Engineer: The target is bacterial adenylyl-sulfate kinase: MENGKLDRGFTLWFTGLSGAGKTTIAEIVEKELRRRIGSVEVLDGDIVRTNLSKGLGFSREDRDTNVLRIGFVANILTRNGVGVIVSAISPFKEVRDQVRHQIGEDFVEIFVDAPVEVCAERDVKGLYKKAYSGEIPQFTGVSDPYEPPTAPELHIKTNQEEPRESAARVVALLEEKGYLEPVEELNRA
The starting minibinder is: PTYESISIEEFLLDLWNILRSIILFRIRAKRAAAGGHDGPAARRWKRIYRRLEADVEAEIAKARQ

Predicted complex (target, then binder):
Amino acid sequence: MENGKLDRGFTLWFTGLSGAGKTTIAEIVEKELRRRIGSVEVLDGDIVRTNLSKGLGFSREDRDTNVLRIGFVANILTRNGVGVIVSAISPFKEVRDQVRHQIGEDFVEIFVDAPVEVCAERDVKGLYKKAYSGEIPQFTGVSDPYEPPTAPELHIKTNQEEPRESAARVVALLEEKGYLEPVEELNRA
Amino acid sequence: PTYESISIEEFLLDLWNILRSIILFRIRAKRAAAGGHDGPAARRWKRIYRRLEADVEAEIAKARQ
């Protein structure tokens, strides 16, 4: 073990509706983490779906399988000293909790929360318009449910915070948990 | 028509191929940044590579039993 802080992996798991702000916050956190530690990887759900989830459709069972596969990859990376960032809707609480159980204490769940009406107003990719028209079926938050976490390590309300403020809260949480050494510059004005 | 499914073994083999590619890219990038030599960052990624390889091989062995 060369550096104590580099031997501890973790999984930052961002969950929430499409348009809630998960990717925006995760990208800011990613940049800061790469500056401070050398072994960070982002697990994009599309990478897992395209490369590791061949043959899965979009049924609830297939979506659950995909989340569990992302969790399995995150677990292997985490237990081998990699800091992992996951940004995924991951709508079903039971499945997220299975991933939490598998990874254990290094699982850090970040609930990125915005009301569905706010997400639909943002409608960054035009997906909500298509979902409300029926063009896209089984859309989480519109025609399919989202089940909020009941005990996330951090609850971010993106209609009440700026993305940089939210990212700073995530980084501070990692410092509190001992994954990062505190830096004096965090509190400089 | 039947949907294709993958076995746990096939999943693990695909996973290792992707992880190996990512990690080797990281090692190469860190060597380049250090002037073609293994600096601390490249050595760290090499240790991660070896641990991951052993870990995934152990998972494959379990899936085959």

Analyst: All structures and binding changes described here are predictions, not measurements.

Engineer: In which direction do the binder edits I18T and R26S push binding?

Analyst: Downward, by prediction. T18 adds a hydrogen bond to target N51 but loses isoleucine's contact with target L52, while S26 gives up the salt bridge to target E41. The new bond probably cannot repay those losses. The starting design remains the parent sequence.

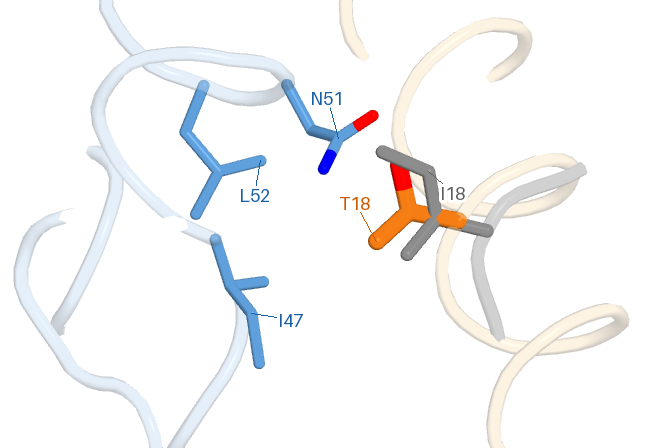
I18T is shown with target I47, N51 and L52, with the old side chain gray, the new one orange and target residues blue. In every panel, a dashed line is a polar contact in that particular model; a bond that most other predictions lack is treated as absent in the text.

Engineer: Choose one label for L15Q with L52R: beneficial, detrimental, or neutral.

Analyst: Strongly detrimental to predicted binding. Binder L15 normally meets target L52, F72 and V73, and binder L52 meets target I76, L77 and N80. The variant cannot be placed reliably, plausibly because polar groups suit this largely hydrophobic surface poorly.

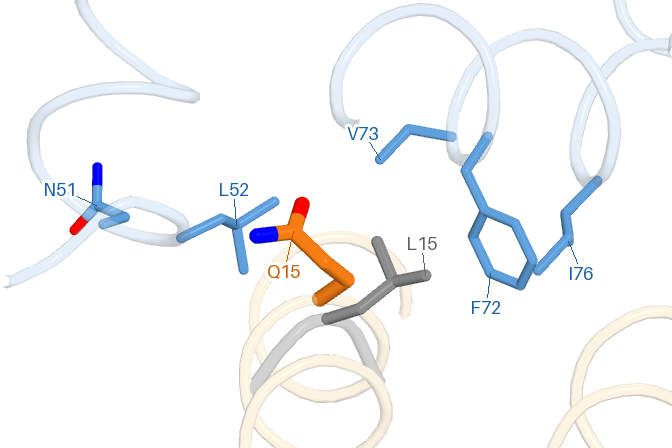
L15Q is overlaid on the parent pose near target L52, F72 and V73.

Engineer: Describe the change in predicted affinity from L19M with L52V.

Analyst: Predicted affinity falls sharply. Binder position 19 trades target L77 for V73 and I76, and the shorter V52 also loses target L77. The pose shifts. Releasing L77 from both binder helices may be the cost, though neither edit is isolated.

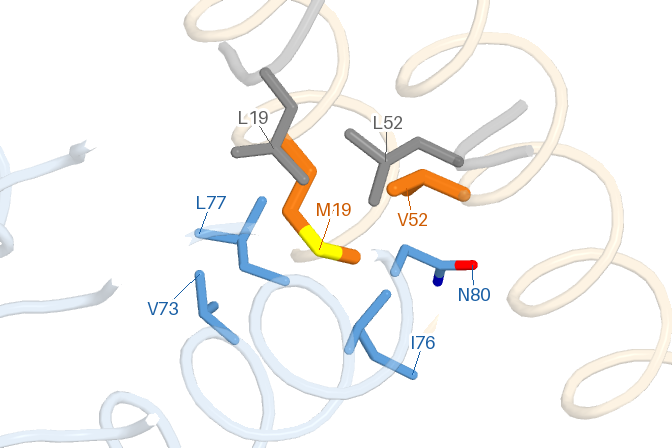
L52V and L19M are shown with target V73, I76, L77 and N80.

Engineer: Is the R44I, R51Y variant a stronger binder than the parent sequence, or a weaker one?

Analyst: A much weaker one in the model, with no dependable pose. Binder R44 only grazes the target around G38 and S39, and R51 rests against target N80. These modest contacts do not explain so large a drop.

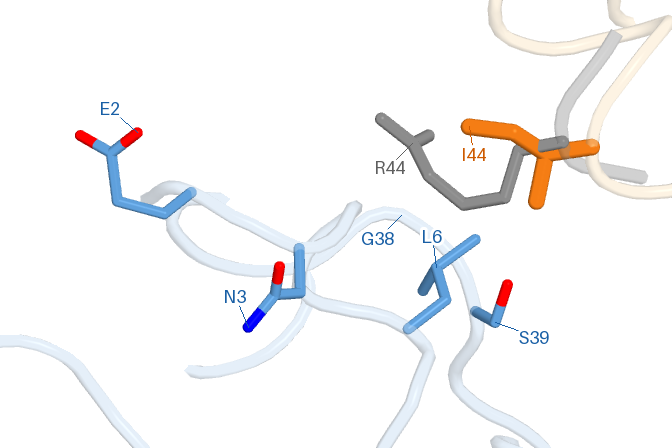
R44I is shown near target L6, G38 and S39.

Engineer: Is binding worse or better with W45H and R47M?

Analyst: Predicted binding is worse. Binder W45 hydrogen-bonds to the target's G38 backbone and lies against S39 and E41, whereas the smaller histidine hardly reaches that surface. M47 gains contact with target L6, apparently too little to compensate.

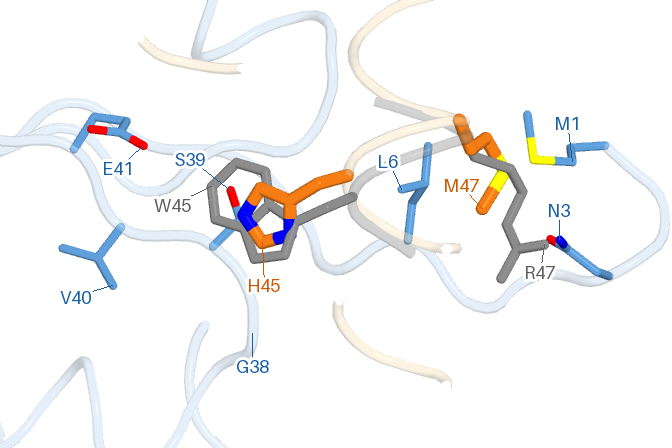
W45H and R47M are shown with target L6, G38, S39 and E41.

Engineer: Which way do D14Q and L52Y push binding?

Analyst: Steeply downward, by prediction, leaving the pose uncertain. Binder D14 only skims target N51, L52 and K54, but binder L52 sits against the target helix carrying I76 and L77. Tyrosine may be too bulky there.

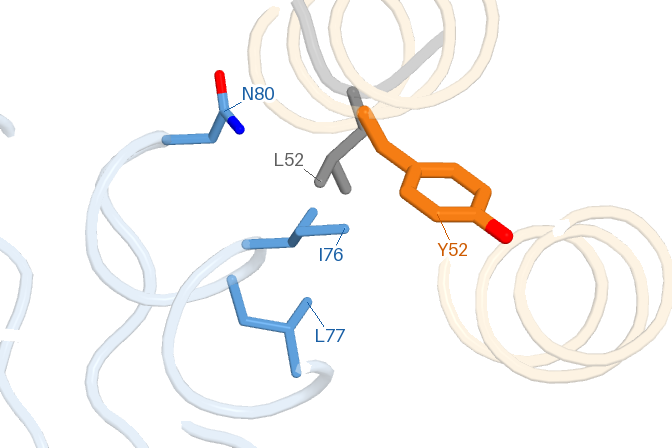
L52Y is overlaid on the parent pose beside target I76, L77 and N80.

Engineer: Is I18L with I22M beneficial, detrimental, or neutral?

Analyst: Beneficial for predicted binding. L18 keeps target N51 and L52 and also reaches I47. M22 settles against target E41, which isoleucine only brushed, and binder R26 adds packing there. Better nonpolar reach seems to help, and this variant becomes the parent sequence.

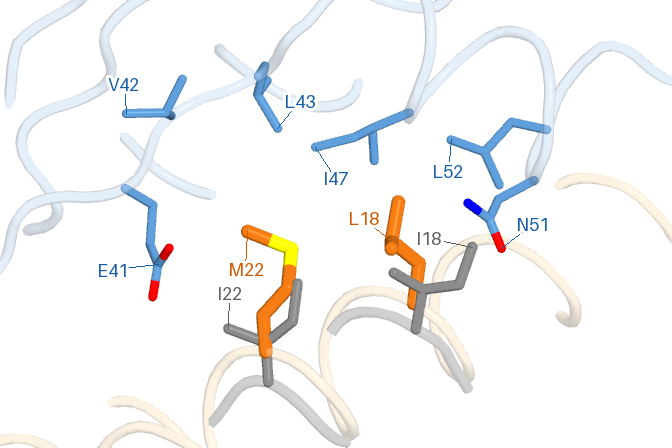
I18L and I22M are shown with target E41, I47, N51 and L52.

Engineer: How does predicted affinity change with E4P and L19M?

Analyst: Predicted affinity falls. Binder position 4 has no stable contact before or after. M19 keeps target L77 and adds I76, and binder R44 gains a hydrogen bond to target S39, so the contacts leave the decline unexplained.

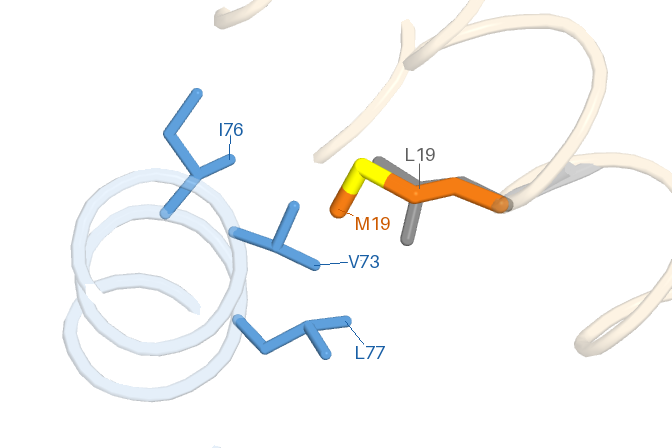
L19M is shown with target V73, I76 and L77.

Engineer: Do R44Y and R51L make a stronger binder or a weaker one?

Analyst: A far weaker one, as modelled. Y44 turns a glancing contact into packing on target L6 and G38 and hydrogen bonding to D7. However, L51 exchanges target N80 and a bond to the R79 backbone for contact with L6, and binder W45 loses its bond to target G38. Those losses may outweigh the gains.

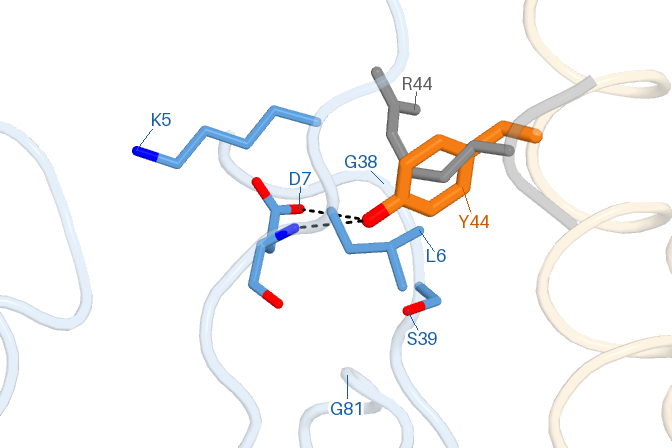
R44Y is shown with target L6, D7 and G38.

Engineer: Is binding worse or better with R26P and L52H?

Analyst: Much worse in the prediction, with no reliable placement. Proline removes the charge that pairs with target E41 and may distort the binder's first helix. Histidine puts a polar ring where leucine met target I76 and L77. Either could be responsible.

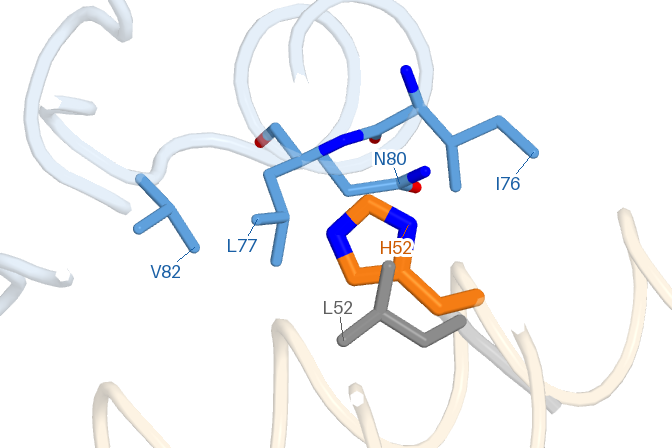
L52H is overlaid on the parent pose near target I76, L77, N80 and V82.

Engineer: In which direction do E4N and W45N move binding?

Analyst: Far downward, as computed. Binder position 4, previously free, only brushes target D62, T65 and R69. N45 loses tryptophan's bond to target G38 and its packing across G38, S39 and E41. As with histidine, this suggests that the large ring matters.

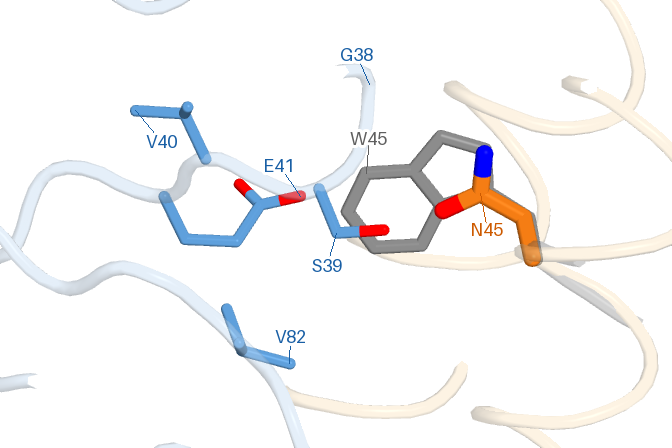
W45N is shown with target G38, S39 and E41.

Engineer: Choose a label for L12E with L52F: beneficial, detrimental, or neutral.

Analyst: Highly detrimental in the model. E12 nearly lets go of target F72, which leucine packed against. F52 keeps target I76 and bonds through its backbone to N80, but loses L77. Both a charge beside an aromatic patch and extra bulk at 52 are plausible causes.

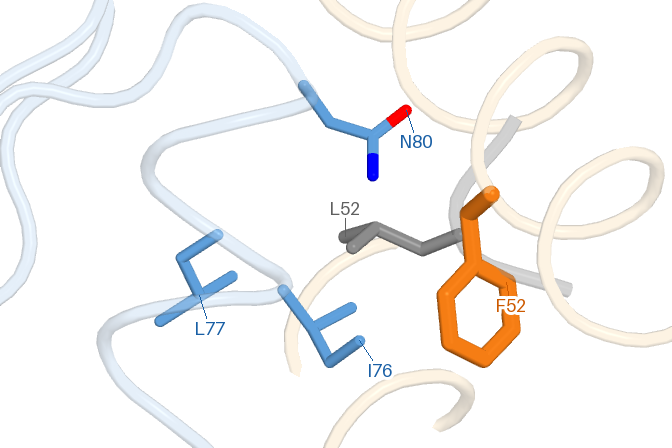
L52F is shown with target I76, L77 and N80.

Engineer: Describe the change in predicted affinity from L12V with L52F.

Analyst: Predicted affinity drops steeply, and no trustworthy pose emerges. Binder position 12, the partner of target F72, stays nonpolar this round, so charge cannot explain both results. Suspicion grows that phenylalanine fits poorly beside target I76 and L77, although both variants also lose L12.

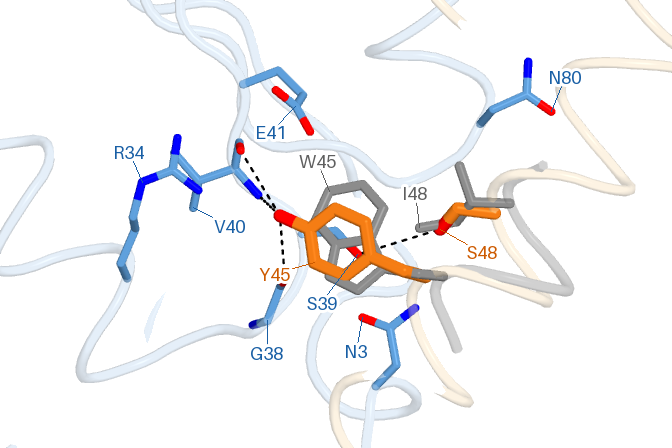
W45Y and I48S, the next edits discussed, are shown with target G38, S39, E41 and N80.

Engineer: Do W45Y and I48S give a stronger binder or a weaker one?

Analyst: A much weaker one by prediction, again without a settled pose. Tyrosine may not reproduce tryptophan's bond to the target's G38 backbone, and serine removes the nonpolar bulk that met target V82. Their effects cannot be separated.

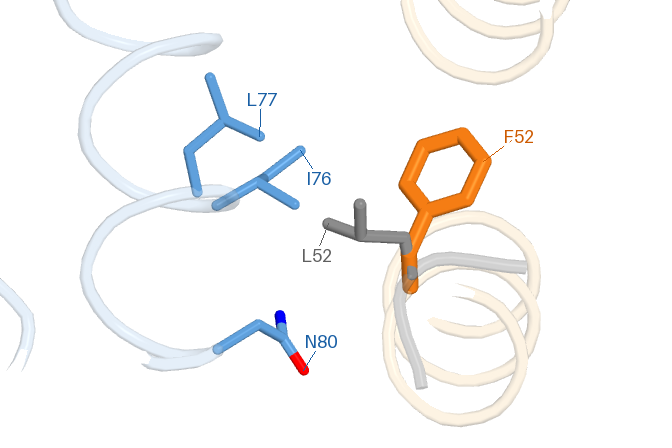
L52F, from the variant with L12V, is shown with target I76, L77 and N80.

Engineer: Is binding worse or better with D14M and L52V?

Analyst: Predicted binding is better, and both edits enter the parent sequence. M14 trades a salt bridge with target K54 for hydrophobic contact with target L52. V52 keeps target I76 and N80 while losing L77, and binder L19 and W45 gain target I76 and V82, respectively. L52V fared badly alongside L19M, so its effect appears to depend on the accompanying residues.

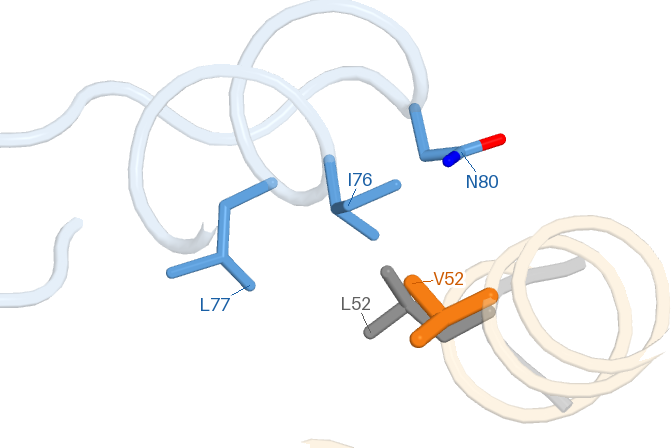
L52V is shown with target I76, L77 and N80.

Engineer: Which way do L15A and I48K push binding?

Analyst: Nowhere much; predicted binding stays about level. A15 keeps target F72 but loses V73. K48 retains target V82 and adds a salt bridge to D7 and a bond to the N80 backbone, while binder R51 loses its bond to target R79. Gains and losses may cancel, and the parent sequence stands.

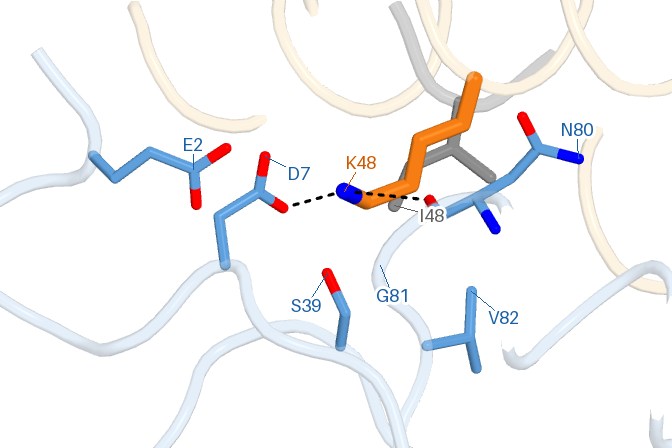
I48K is shown with target D7, N80 and V82.

Engineer: Is R43A with E59D beneficial, detrimental, or neutral?

Analyst: Detrimental, as modelled. Binder position 43 has no lasting contact either way. D59 preserves the salt bridge to target R79 but loses F72, suggesting that glutamate's extra length supplies useful packing.

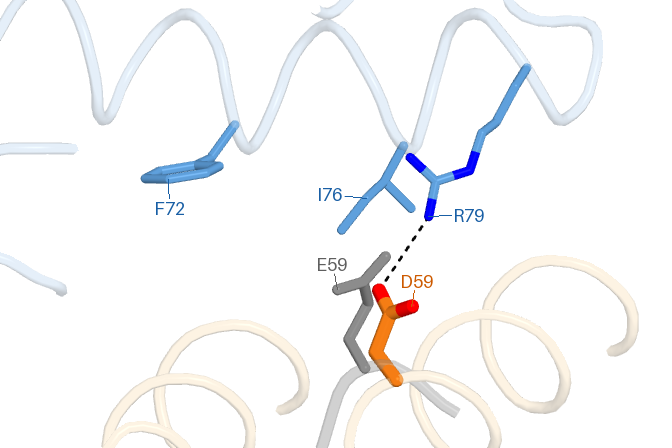
E59D is shown with target F72, I76 and R79.

Engineer: How does predicted affinity change with S7L and L15A?

Analyst: Predicted affinity rises, and both edits are kept. L7 reaches target F72, whereas serine had no stable partner, and A15 again keeps F72 while losing V73. Binder P1 also gains target E61, D64 and L68. The loop's new packing may drive the improvement, but S7L is not tested alone.

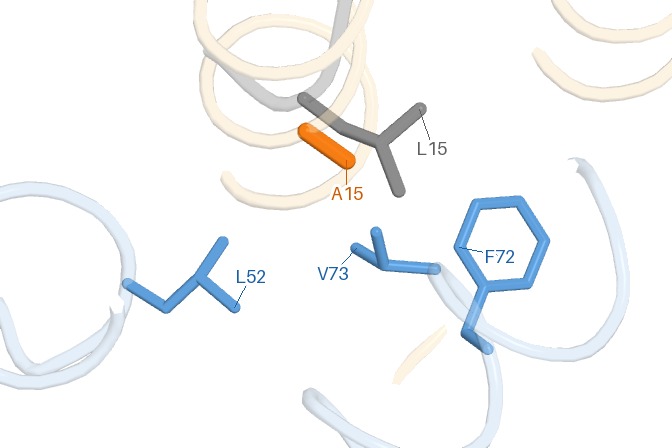
L15A is shown with target L52, F72 and V73.

Engineer: Which design is best overall?

Analyst: The one carrying S7L, D14M, L15A, I18L, I22M and L52V, which has a confidently modelled interface and is predicted to bind far better than the start: PTYESILIEEFLLMAWNLLRSMILFRIRAKRAAAGGHDGPAARRWKRIYRRVEADVEAEIAKARQ

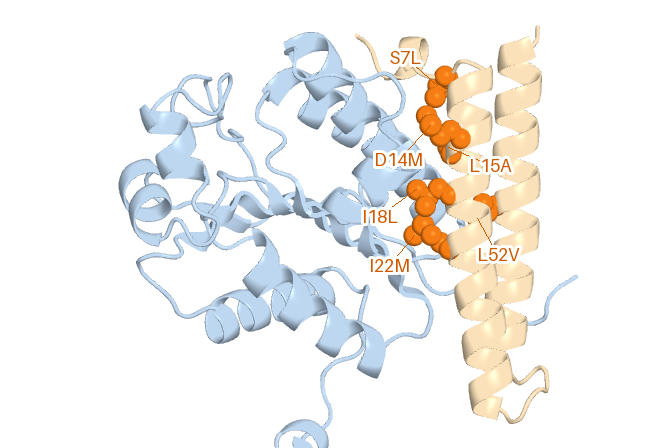
The final complex shows the target in pale blue and the binder in pale orange, with side chains that differ from the start as orange spheres.

Engineer: What does this target want from a binder?

Analyst: The predictions favor a broad nonpolar face. Binder L7, F11, L12 and A15 gather around target F72, binder M14 and L18 cover target L52, and binder L19, V52 and V56 meet target I76. Alongside, they favor M22 and a positive R26 against target E41, a large W45 bonded to the target's G38 backbone, and acidic D55 and E59 paired with target R79.

Because the edits come in pairs, single-position lessons remain inferences. The predictions favor leucine or valine over rings or arginine at binder position 52, and leucine over methionine at 19. They disfavor variants that replace W45 or R26, shorten E59, remove both R44 and R51, or put polar side chains into the hydrophobic face.